# Mutations in a minibinder against D-alanine–D-alanine ligase

The target was D-alanine–D-alanine ligase from Pseudomonadota.

Target sequence: MLPGSIGGQFVDVESGQPLAVIDVVFPLIHGAFGEDGALQGVLRMLAVPFVGADVLSSAACMDKDVTKRLLRDAGIAVAPFRVLSRGESLSFTEAADQLGLPMFVKPANQGSSVGVSKVSDEAGFAAALALGFEFDHKLLIEQGIVGREVECAVLGNFDAQVSVCGEVIANDEFYAYDTKYLNGDQARIAIPAELPADLSDQVRDVALQAYKVLGCAGLSRVDFFVTEGRDIIINEVNTLPGFTSISMYPKLWQASGLSYAELIHRLIVLALERADQARLLKTEIFP

Starting binder: SIMSVEEVVWKTSAMDANDVEQETFYDPEEELVLIVVWFSNGLGEKVILLFIPHMTEEEIEEYR

All structures and effects on binding were predicted computationally, and none was measured.

## Trial 1: F51→Y and I52→V

Together, F51→Y and I52→V in the binder's third strand were predicted to be very harmful. F51 had rested against target F10, I22 and V25, while I52 made backbone hydrogen bonds to target D23 and V24 and touched I268. The variant could not be placed reliably. An added hydroxyl or a shorter side chain may have suited this hydrophobic surface poorly. The starting binder remained the working design.

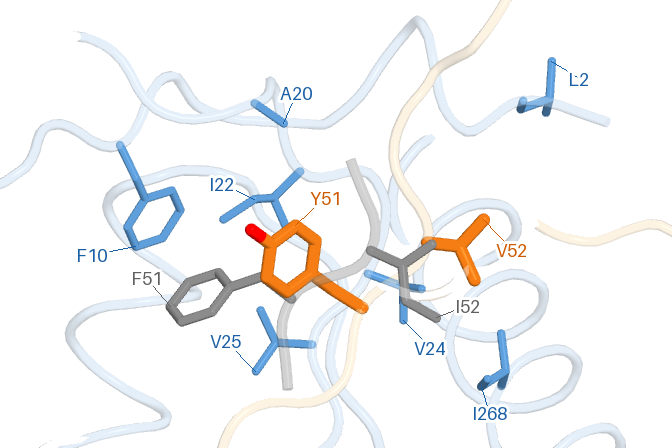
F51→Y and I52→V near target F10, I22, V24, V25 and I268, with old side chains gray, new ones orange and target residues blue. The close-ups each come from a single predicted structure, whose polar contacts are dashed; a bond that most other predictions lack is treated as absent in the text.

## Trial 2: W10→D and F51→L

Pairing W10→D in the first helix with F51→L was predicted to boost binding greatly. Tryptophan had only grazed target S245, whereas aspartate, a good acceptor, hydrogen-bonded to its backbone and side chain. L51 stayed against target I22 and V25 but left F10, and binder E30 reached target A261. The new polar bonds were a plausible cause, though neither mutation was tested alone. Both were kept.

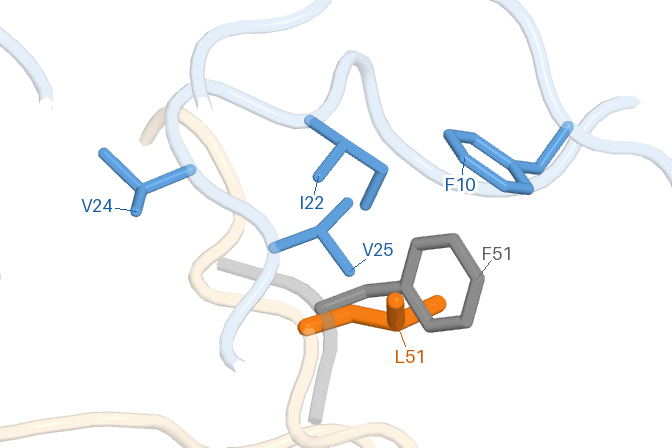
F51→L beside target F10, I22, V24 and V25.

## Trial 3: I52→H

On its own, I52→H was predicted to diminish binding sharply and was discarded. Histidine merely brushed target D23, losing the backbone pairing and the packing against target V24 and I268. Binder V20, Q22 and H54 lost contacts too. A polar ring probably could not replace the aliphatic side chain that seated this end of the strand.

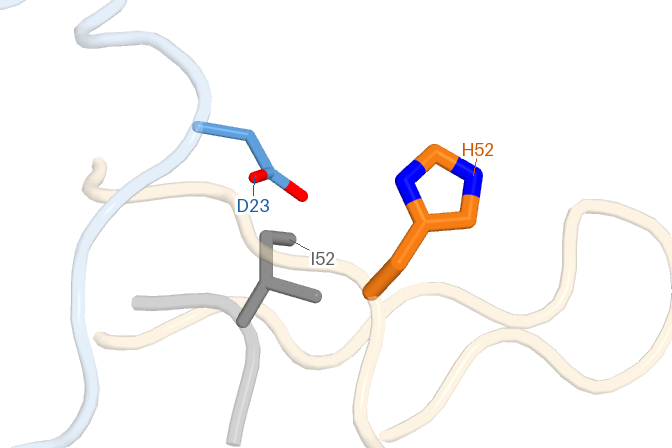
I52→H near target D23, with the old binder superimposed on the new pose.

## Trial 4: V47→M

The third-strand mutation V47→M was predicted to be harmful. Valine had touched target I29; methionine reached target F33 and L39 instead, and binder V9 gained target T244. These contacts did not clearly explain the result, although β-branched valine generally favors a strand. Valine stayed.

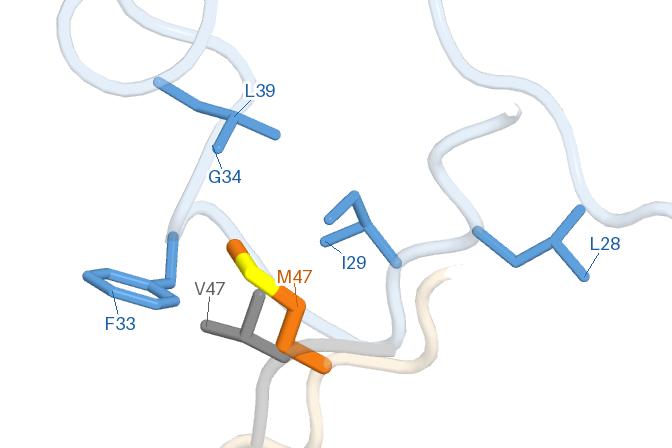
V47→M among target L28, I29, F33 and L39.

## Trial 5: D10→E, I48→P, P53→R and H54→K

The combination of D10→E, I48→P, P53→R and H54→K was predicted to be helpful and became the working design. The longer E10 retained the bonds to target S245, added packing against T244 and Y260, and made a backbone hydrogen bond with Y260. R53 settled against target A20, which proline had only skimmed. K54 had a backbone hydrogen bond with target D23 but lost histidine's pairing with V21. Binder V9 also gained target F243 and I264.

P48, lacking an amide hydrogen, lost the backbone bond to target L28. The gains elsewhere presumably outweighed that cost.

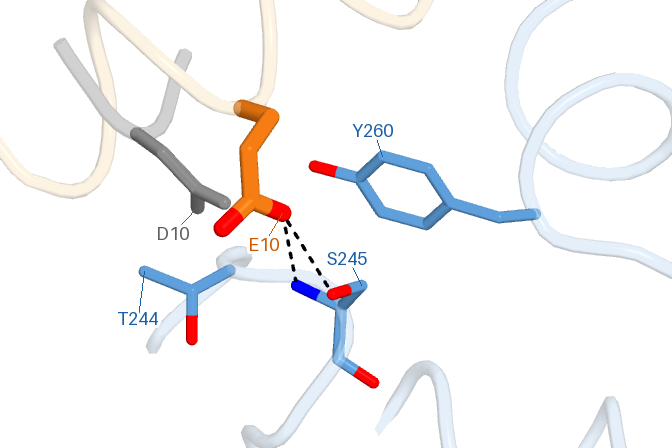
D10→E beside target T244, S245 and Y260.

## Trial 6: V9→K and M15→V

Introducing V9→K and M15→V was predicted to be severely harmful, and neither was kept. No dependable model of the complex emerged. In the first helix, V9 had nestled among target L28, F243 and I264, while loop residue M15 had no consistent partner. A charge in that hydrophobic cluster seemed the likelier cause.

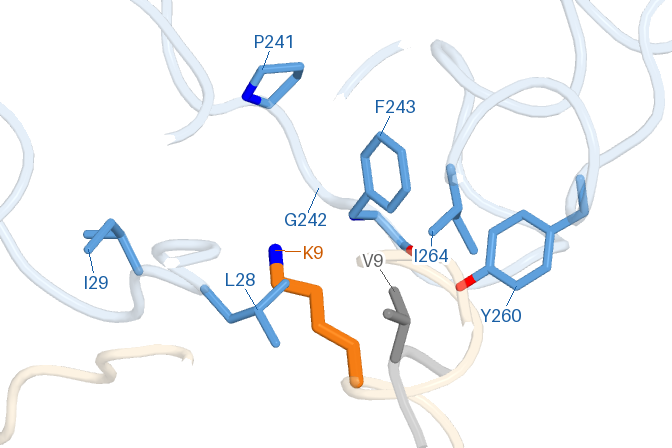
V9→K near target L28, F243 and I264, with the variant superimposed on the earlier design's pose.

## Trial 7: E6→W, T12→F, V47→F and R53→K

As a set, E6→W, T12→F, V47→F and R53→K were predicted to diminish binding and were dropped. W6 exchanged target Y260 for I264, and F12 hardly reached target L28, where threonine had fitted. F47 added target I29 alongside F33, and K53 stayed on target A20. Binder S13 lost its hydrogen bond to the target F243 backbone, suggesting that the bulky rings had shifted the helix.

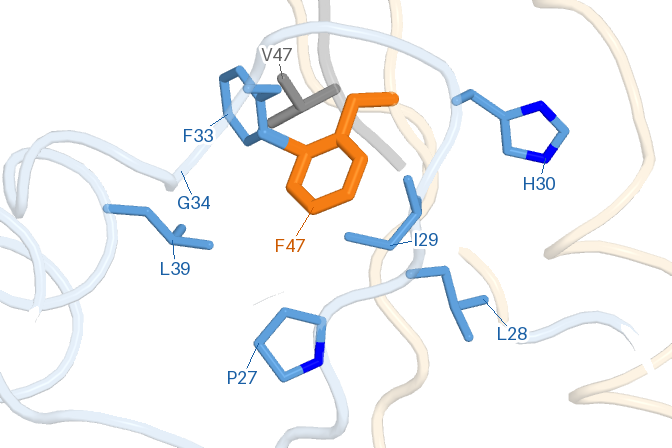
V47→F among target I29, H30, F33 and L39.

## Trial 8: P48→I

Restoring isoleucine with P48→I was predicted to boost binding and was carried forward. Where proline had scarcely met target L28, isoleucine formed backbone hydrogen bonds with L28 and I29 and lay against both. Repaired strand pairing apparently outweighed the contacts lost by binder E10 and S13. This also suggested that proline had been a burden in trial 5.

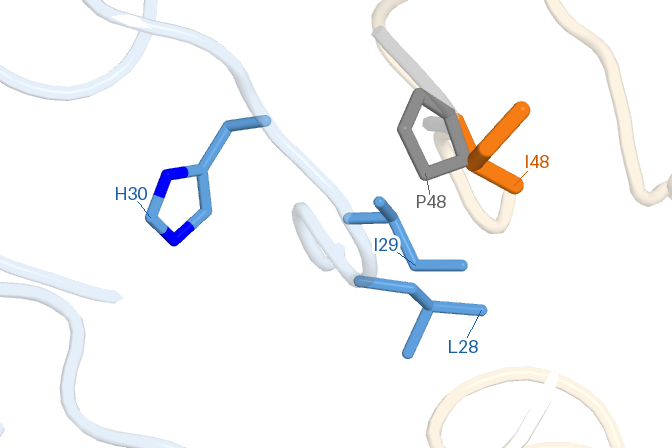
P48→I alongside target L28, I29 and H30.

## Trial 9: E6→Y, F39→W, N41→L and E45→W

Combining E6→Y, F39→W, N41→L and E45→W was predicted to be very harmful, so the working design stood. Y6 traded target Y260 for I264. In the second strand, W39 lost phenylalanine's contacts with target F33 and L39, while loop residues L41 and W45 simply remained on F33. Binder E30 also left target H265. Lost packing may have mattered, but no single mutation could be blamed.

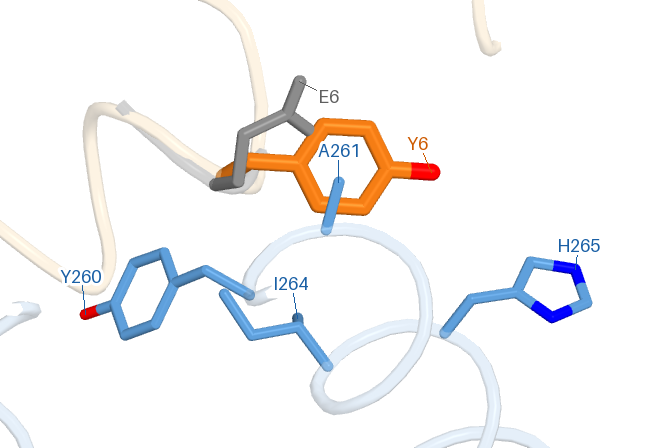
E6→Y near target Y260, A261, I264 and H265.

## Trial 10: E45→W, I48→W, L49→W and L50→M

The mutations E45→W, I48→W, L49→W and L50→M were predicted to diminish binding greatly and were rejected. The strand's backbone bonds survived, and W45 still touched target F33. However, W49 lost target P27, binder M50 and V9 lost target L28, and binder F39 lost target F33. Strand pairing seemed insufficient when larger side chains disturbed the surrounding fit.

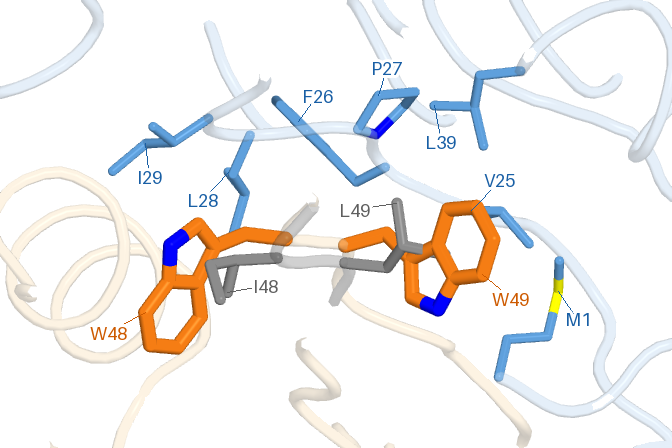
I48→W and L49→W against target V25, P27, L28, I29 and L39.

## Trial 11: E30→D and K46→L

Together, E30→D and K46→L were predicted to be strongly harmful, and neither was retained. In a loop, D30 replaced packing against target H265 with a hydrogen bond. In the third strand, L46 was as marginal to the interface as lysine had been. These local changes explained little, though binder E10's loss of target Y260 and of packing against S245 may have contributed.

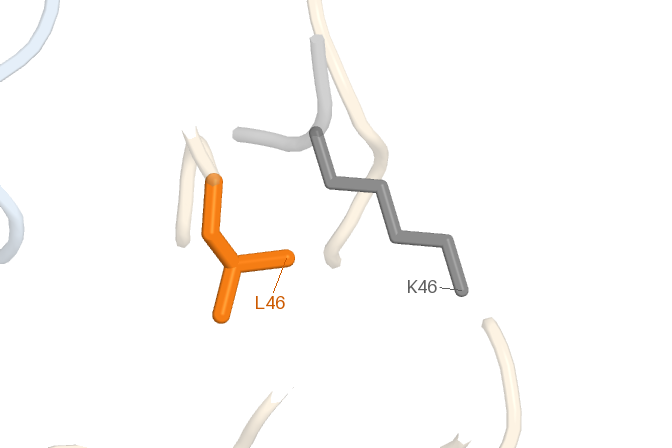
K46→L, with no target residue near enough to draw.

## Trial 12: E10→D and W38→P

Making E10→D with W38→P was predicted to be helpful, and both entered the working design. D10 preserved the contacts with target S245 and Y260 and recovered the bond to the S245 backbone, which glutamate had by then lost. Binder E30 moved off target H265. Second-strand position 38 had no lasting target contact before or after, so any contribution from proline was probably indirect. The two effects could not be separated.

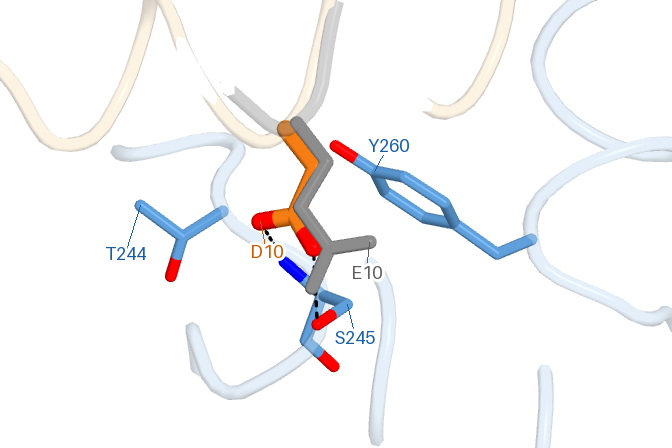
E10→D beside target T244, S245 and Y260.

## Trial 13: E6→L and S13→F

The helix mutations E6→L and S13→F were predicted to diminish binding and were left out. L6 kept target Y260 and A261 and added I264; F13 kept target T244 and added L28 and F243. The broader hydrophobic contact offered no explanation for the decline.

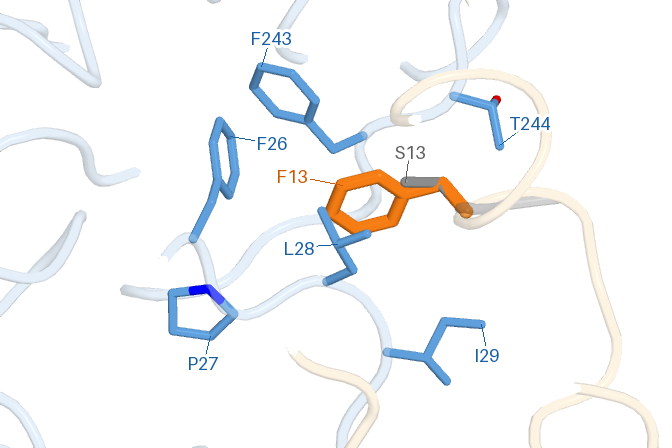
S13→F near target L28, F243 and T244.

## Trial 14: N41→M and I48→F

Pairing N41→M with I48→F was predicted to be harmful, and neither was adopted. M41 touched target F33 as asparagine had. F48 lay against target L28 and H30 instead of I29 and lost the backbone bond to I29, which may have loosened the strand pairing.

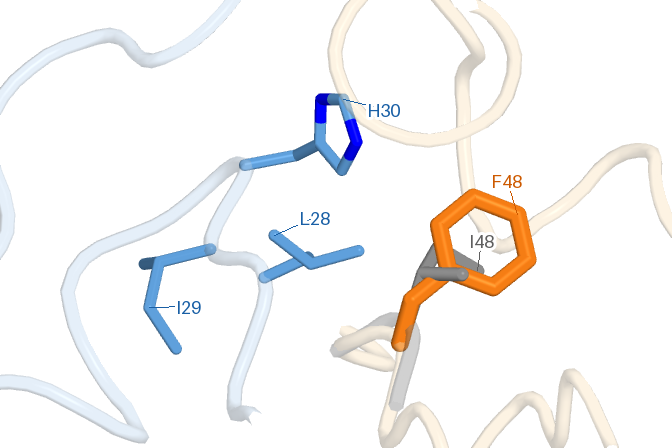
I48→F alongside target L28, I29 and H30.

## The resulting design: W10→D, W38→P, F51→L, P53→R and H54→K

The best design came from trial 12. It was predicted to bind far better than the starting binder, with a confidently modelled interface.

Final binder: SIMSVEEVVDKTSAMDANDVEQETFYDPEEELVLIVVPFSNGLGEKVILLLIRKMTEEEIEEYR

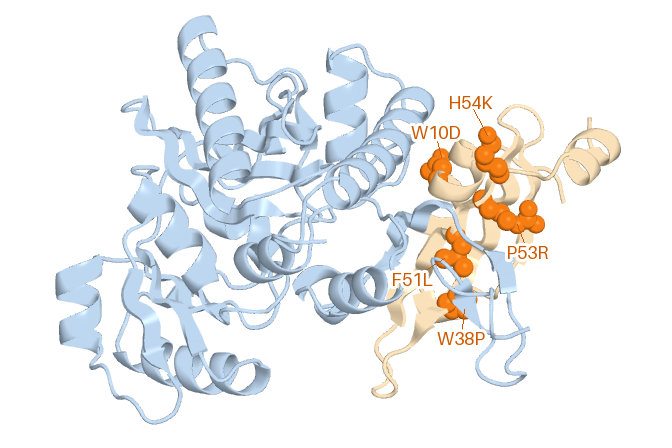
The whole final complex, with the target pale blue, the binder pale orange and side chains that differ from the start as orange spheres.

The predictions favored a binder strand paired with target D23–I29 through the backbones of I48, L50 and I52. Moderately sized aliphatic side chains suited positions 47–52, with single mutations supporting valine at 47 and isoleucine at 48 and 52. On the binder's helix, the preferred designs placed a small hydrophobic V9 among target L28, F243 and I264, an acidic residue at 10 beside target S245, and E6 against target Y260 and A261. Binder F39, N41 and E45 gathered around target F33.

The predictions argued most directly against methionine at binder position 47, proline at 48 and histidine at 52. Combined mutations also cautioned against a charge at 9 and against loading the helix face or pairing strand with bulky aromatics.